The target was the S4 domain protein YaaA. Its site combined exposed loops with neighbouring helical and strand residues, and the binder was an antibody Fv. All structures and binding outcomes described here came from computation, not from experiment.

Target sequence: MKNIEKVKISTEFIKLDQFLKWLAVVDSGSEAKEVILNGEVKVNGDVEKRRGRKIYPEYKVEVFDKIYVVE

Starting design: VH: QVQLPESGPRLVKPSETLSLTCSVSGESNEDTQDHFTWIRQHPGKGLEWIGNIADDGKARYSPSLKTRLTISIDTSKNQFYLRLNSATAADTAVYYCARVIEEFGSGRGIPLKKVVWGQGTTVTVSS VL: DIVMTQSPLSLPVTPGEPASISCRSSQSLLVSNGQSNLDWYLQKPGQSPQLLIYLASNRASGVPDRFSGSGSGTYFTLKISRVEAEDVGVYYCMQSYNNPYTFGQGTKVEIK

Residues were numbered sequentially along each chain, not by an antibody scheme. At the start, heavy CDR-H1 and CDR-H2 engaged the target loops around Glu12, Phe13, Lys15, Arg51, Lys54 and Tyr56. CDR-H3 reached the helical patch around target Trp22, while the light chain met target Lys8, Ser10 and Glu12. Each mutant was compared with the template, meaning the best design at that point, and only substitutions that improved on it were carried forward.

## Heavy G107K

Heavy Gly107 in CDR-H3 shared a backbone hydrogen bond with target Trp22. Lysine was predicted to be neutral. It only grazed target Lys21 and lost that bond, but heavy Arg108 gained one to the Trp22 backbone, which may have compensated.

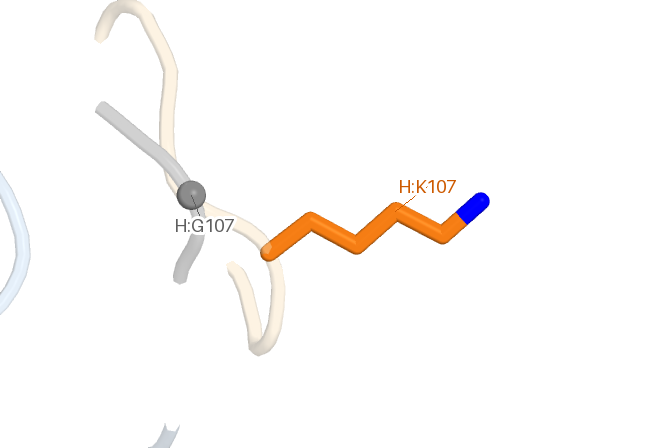
Heavy G107K, with the old side chain (gray) overlaid on the new (orange); target residues, blue in other close-ups, were too distant to draw. Each close-up shows one of several predicted models, with close polar atoms joined by dashes; only those that persist from model to model count as bonds in the text.

## Heavy R108Q

Heavy Arg108 formed a salt bridge with target Glu5, bonded to the Trp22 backbone and lay against Trp22 and Leu23. Predicted binding was about the same with glutamine. The new residue rested against target Lys21 and Ala24 instead, suggesting that this part of CDR-H3 could trade one set of contacts for another.

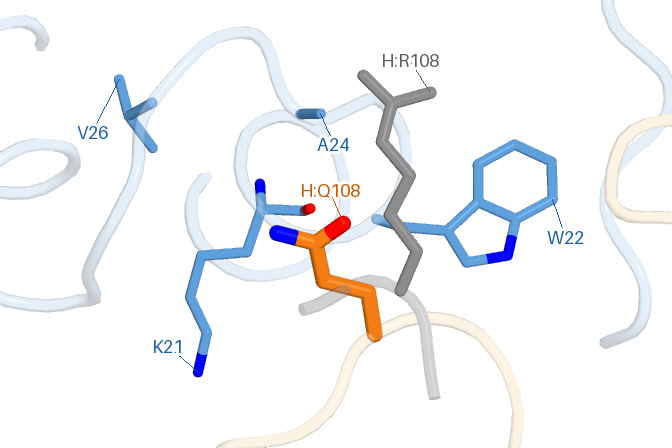
Heavy R108Q, overlaid near target Lys21, Trp22, Ala24 and Val26.

## Heavy D56Y

Heavy Asp56 in CDR-H2 touched target Lys54 and hydrogen-bonded to target Tyr56. Substituting tyrosine was predicted to impair binding severely. No reliable pose emerged, so any explanation is tentative, but a bulky neutral ring may have suited this lysine-flanked position poorly.

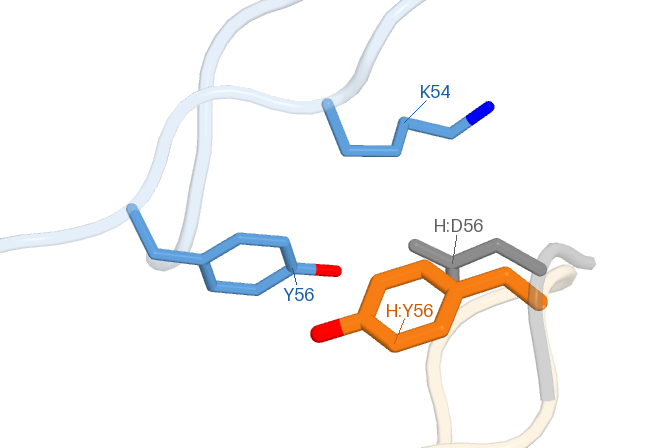
Heavy D56Y beside target Lys54 and Tyr56.

## Heavy Q33H

Heavy Gln33 in CDR-H1 lay along target Phe13 and Lys15, hydrogen-bonding to both backbones. Histidine was expected to hurt. It reached target Ile14 and Gln18 too, but lost the Phe13 bond, and heavy Phe104 lost contact with Ile14. A rigid ring probably could not reproduce the bonding geometry of the flexible amide.

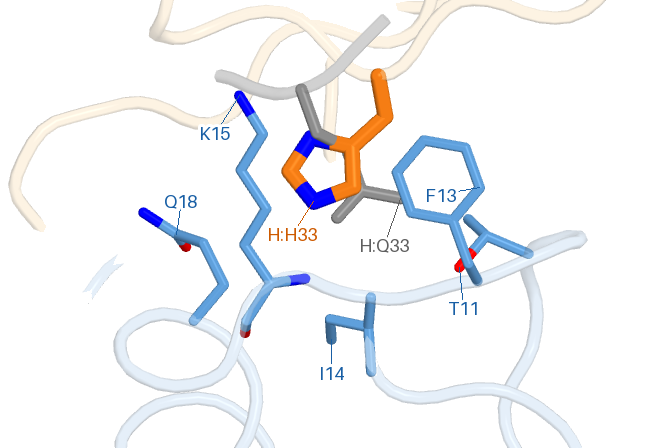
Heavy Q33H among target Phe13, Ile14, Lys15 and Gln18.

## Heavy D56G

This mutant removed the side chain of heavy Asp56, the partner of target Lys54 and Tyr56. The substitution was predicted to weaken binding. Glycine scarcely reached either residue, and CDR-H1 lost the salt bridge from heavy Glu30 to target Arg51 and the contacts of heavy Gln33 with target Lys15. The aspartate may therefore have helped seat both loops.

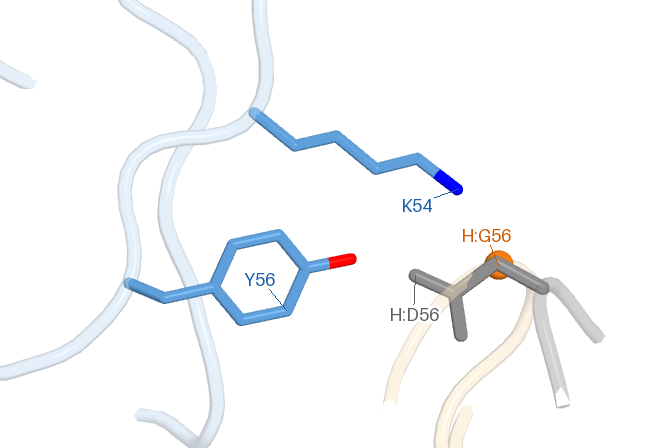
Heavy D56G, overlaid beside target Lys54 and Tyr56.

## Heavy F104M

Heavy Phe104 in CDR-H3 nestled among target Thr11, Ile14, Gln18 and Trp22, with its backbone bonded to Lys21. Methionine was predicted to be deleterious. Only the Gln18 and Trp22 contacts survived, suggesting that a slender hydrophobic chain filled this patch less well than a flat ring.

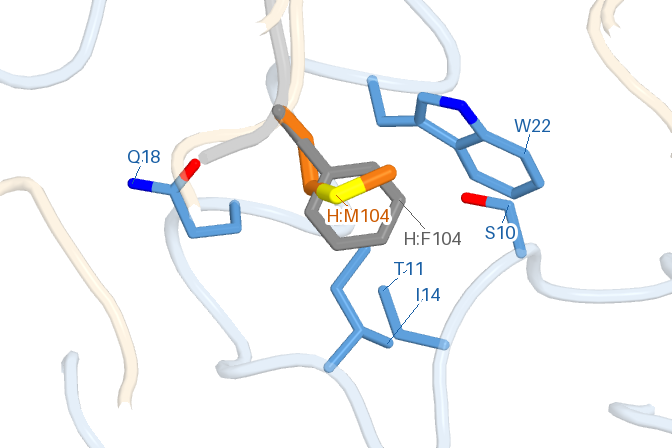
Heavy F104M among target Thr11, Ile14, Gln18 and Trp22.

## Heavy G105V

Heavy Gly105 lightly brushed target Lys21 and Trp22. Valine left predicted binding essentially unchanged. It made no persistent target contact, so its added hydrophobic surface apparently went unused.

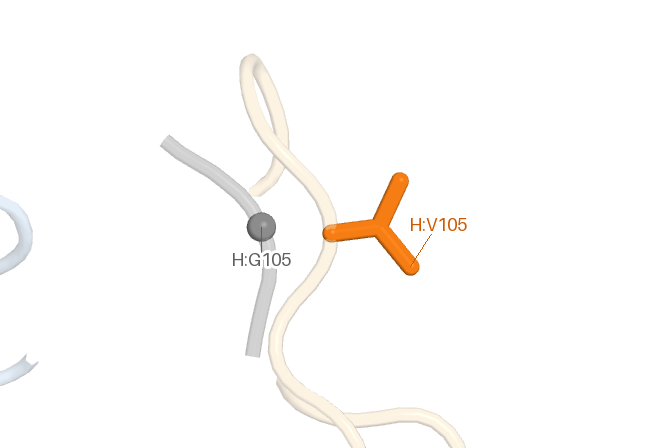
Heavy G105V in overlay, with no target residue near enough to draw.

## Heavy F104Y

Tyrosine added a hydroxyl to heavy Phe104, whose ring met target Thr11, Ile14, Gln18 and Trp22. This was predicted to impair binding. The residue kept Ile14, Trp22 and its backbone bond to target Lys21, but lost Thr11 and Gln18. Accommodating the hydroxyl probably shifted the ring.

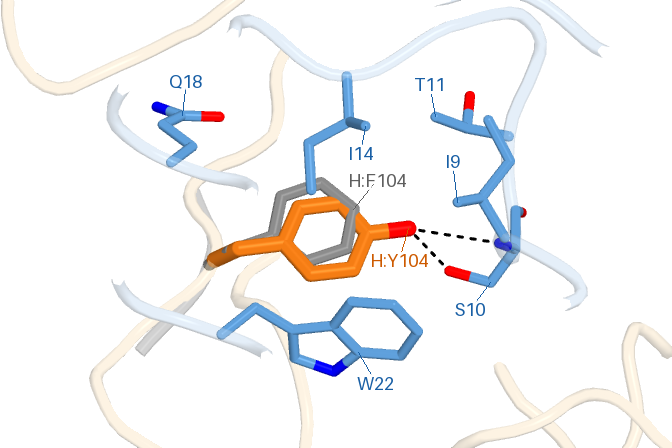
Heavy F104Y near target Thr11, Ile14, Gln18 and Trp22.

## Light L55P

Light Leu55 in CDR-L2 made only glancing contact with target Ser10. Proline was predicted to improve binding, and the mutant became the template. It had no lasting target contact, so the contacts did not explain the gain, although proline might have restrained the loop.

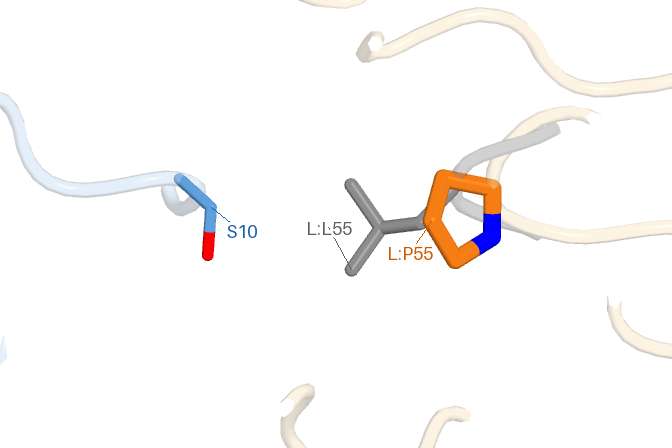
Light L55P near target Ser10.

## Heavy E102N

Heavy Glu102 in CDR-H3 rested against target Thr11. The shorter, uncharged asparagine was expected to hurt. It still touched Thr11, but the backbone bonds from heavy Phe104 to target Lys21 and from heavy Gly107 to target Trp22 disappeared. New light-chain contacts with target Lys8 and Trp22 apparently failed to offset a shift in CDR-H3.

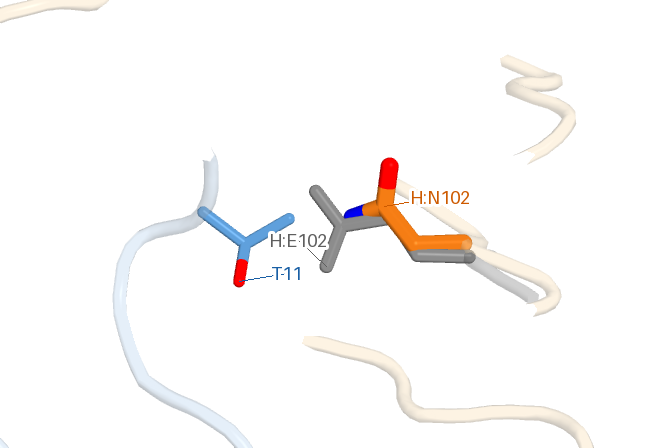
Heavy E102N beside target Thr11.

## Heavy R60K

Heavy Arg60 in CDR-H2 formed a salt bridge with target Glu12. Lysine was predicted to strengthen binding and joined light L55P in the template. The bridge persisted and no other contact changed, leaving the cause uncertain; the smaller charged group may have fitted more easily.

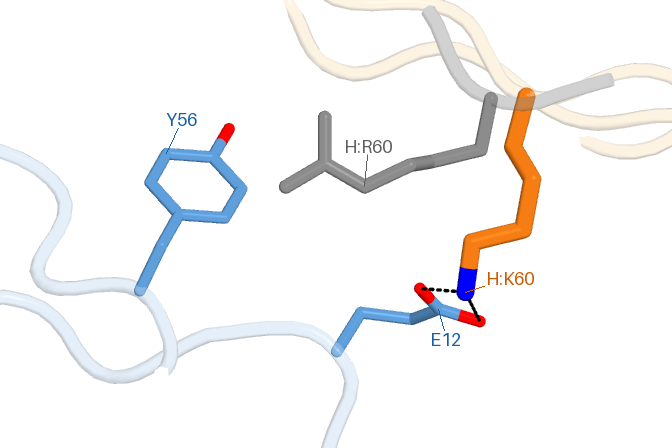
Heavy R60K with target Glu12 and Tyr56.

## Heavy D31S

Heavy Asp31 in CDR-H1 lay just within reach of target Gln18 and Lys21. Its replacement by serine was predicted to be deleterious. Only a faint Gln18 contact remained. The carboxylate may have attracted Lys21 even without a salt bridge.

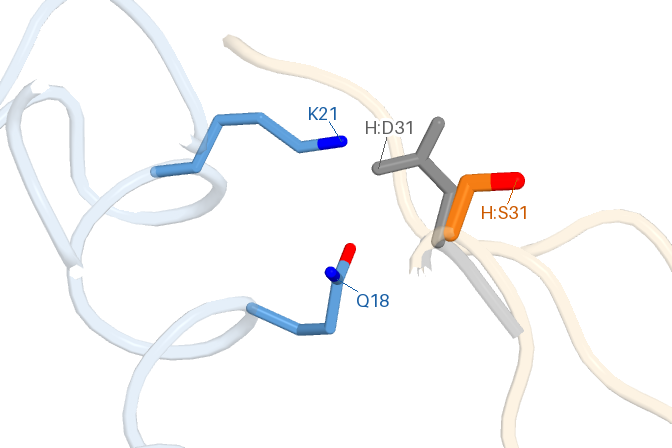
Heavy D31S near target Gln18 and Lys21.

## Heavy K58I

Heavy Lys58 in CDR-H2 leaned on target Tyr56. Isoleucine was predicted to be neutral and was not retained. It preserved the contact, which probably depended more on aliphatic surface than on charge.

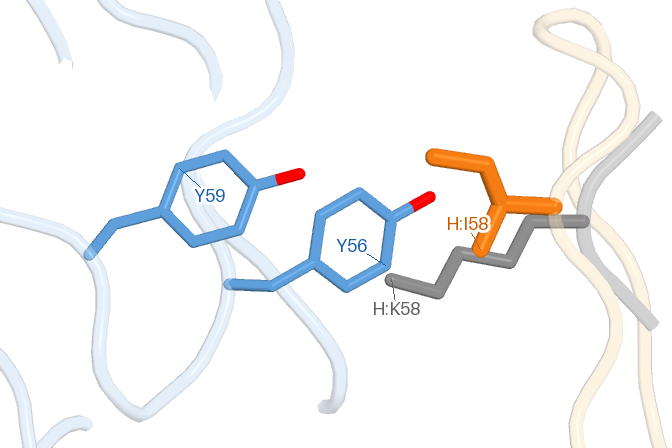
Heavy K58I beside target Tyr56 and Tyr59.

## Heavy E102N in the R60K background

Heavy Glu102, adjoining target Thr11, was changed to asparagine in the template that now carried heavy R60K. Binding was predicted to weaken sharply. The Thr11 contact remained and the light chain gained contacts, but the same CDR-H3 bonds to target Lys21 and Trp22 were lost, along with the bond from heavy Gln33 to target Phe13. Disturbance extending into CDR-H1 may explain the larger penalty.

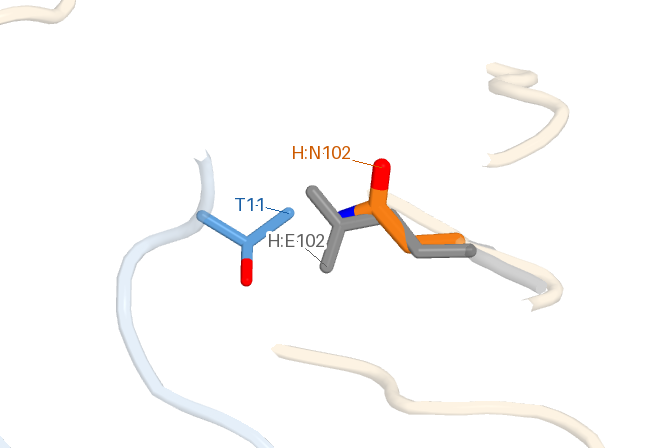
Heavy E102N with target Thr11.

## Light S32L

In this template, light Ser32 in CDR-L1 sat against target Lys8. Leucine was expected neither to help nor to hurt. It touched the same lysine, and its extra bulk apparently found nothing more to engage.

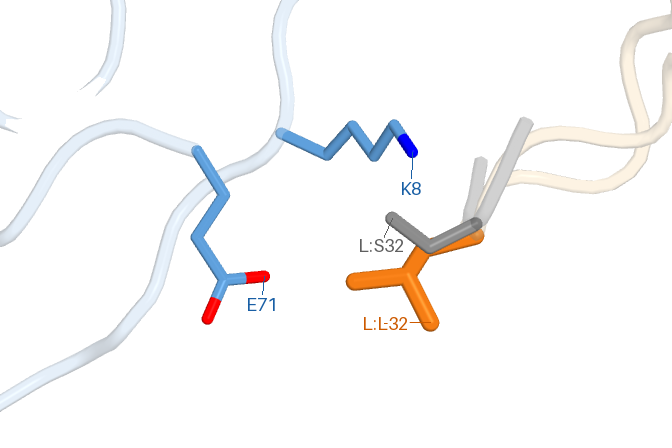
Light S32L near target Lys8 and Glu71.

## Heavy D34I

Heavy Asp34 in CDR-H1 only skimmed target Phe13. Isoleucine was predicted to be strongly deleterious. The complex could not be modelled with confidence, so contacts offered no explanation. The aspartate may have supported the shape of the loop between heavy Gln33 and His35.

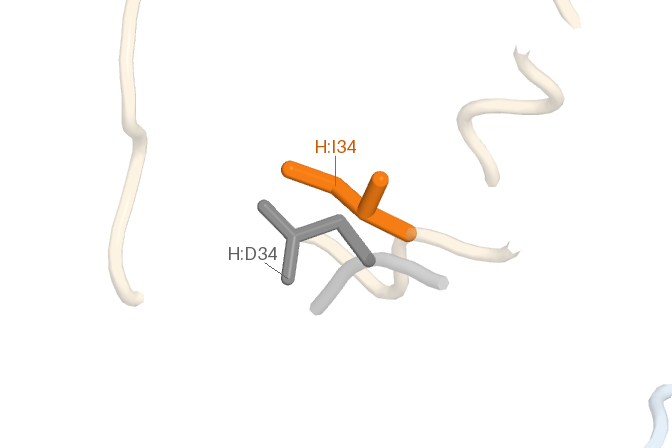
Heavy D34I, with no target residue close enough to show.

## Light N33E

Light Asn33 in CDR-L1 had marginal contact with target Ser10. Glutamate was predicted to be beneficial and entered the template. It held no stable target contact itself, but light Val31 gained a backbone hydrogen bond to target Lys8 and contact with Ser10, while light Ser32 released Lys8. A small rearrangement of the loop may have been responsible.

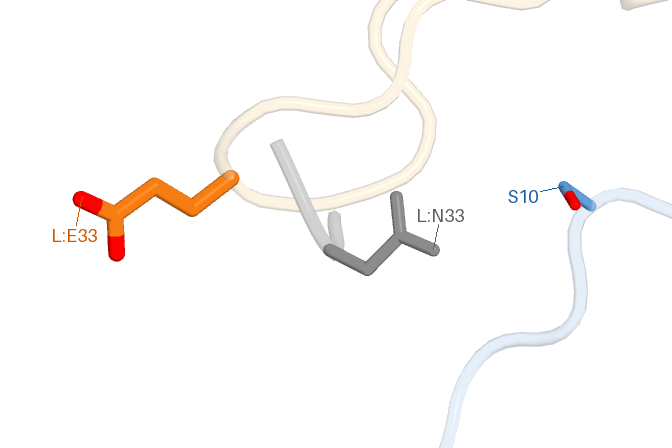
Light N33E near target Ser10.

## Heavy K58I in the light N33E background

Heavy Lys58, still against target Tyr56, was replaced with isoleucine in the updated template. Predicted binding again hardly moved, and lysine was kept. Isoleucine maintained the contact, consistent with charge mattering little here.

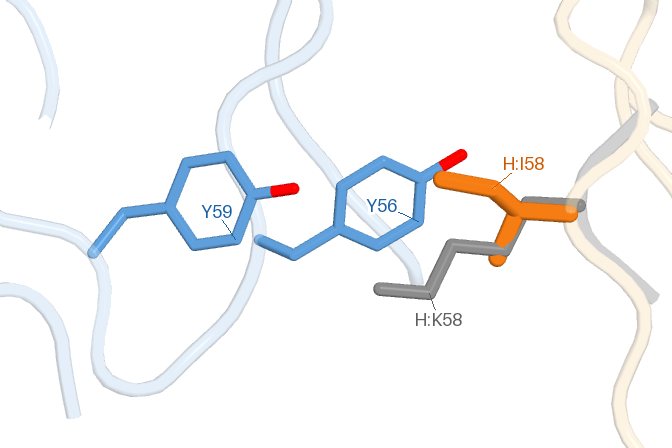
Heavy K58I with target Tyr56 and Tyr59.

## The resulting design

The best design combined light L55P, heavy R60K and light N33E, and was predicted to bind far better than the starting Fv, with a confidently modelled interface.

Final design: VH: QVQLPESGPRLVKPSETLSLTCSVSGESNEDTQDHFTWIRQHPGKGLEWIGNIADDGKAKYSPSLKTRLTISIDTSKNQFYLRLNSATAADTAVYYCARVIEEFGSGRGIPLKKVVWGQGTTVTVSS VL: DIVMTQSPLSLPVTPGEPASISCRSSQSLLVSEGQSNLDWYLQKPGQSPQLLIYPASNRASGVPDRFSGSGSGTYFTLKISRVEAEDVGVYYCMQSYNNPYTFGQGTKVEIK

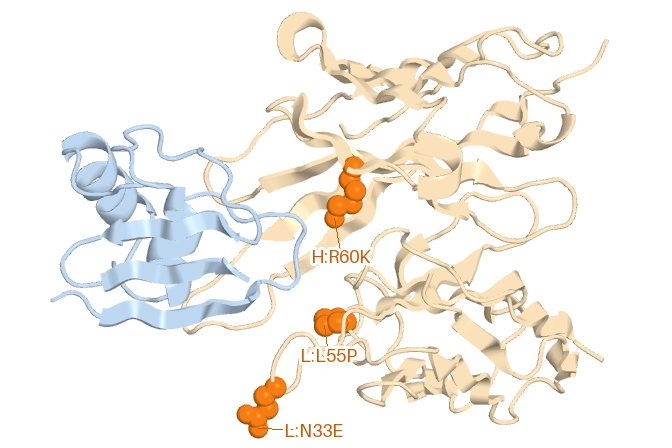
The whole final complex, with the target pale blue, the binder pale orange and the substituted side chains as orange spheres.

## What the predictions favored

The heavy chain carried most of the modelled interface. At heavy 104, the patch around target Ile14 and Trp22 favored phenylalanine over methionine or tyrosine. The backbone of target Phe13 and Lys15 favored glutamine over histidine at heavy 33, and target Lys54 and Tyr56 favored aspartate at heavy 56. Opposite target Glu12, lysine was preferred to arginine at heavy 60. Heavy Glu30 and Asp55 supplied salt bridges to target Arg51 and Lys54, although neither was varied.

The predictions also favored light Pro55 and Glu33, neither of which steadily touched the target. Heavy 58, 105, 107 and 108 and light 32 tolerated the substitutions tried, without gain. The changes to avoid were those that disturbed the fit of heavy Gln33, Asp56 or Phe104, or replaced the acidic heavy Asp31, Asp34 or Glu102, whose modest direct contacts understated their predicted importance.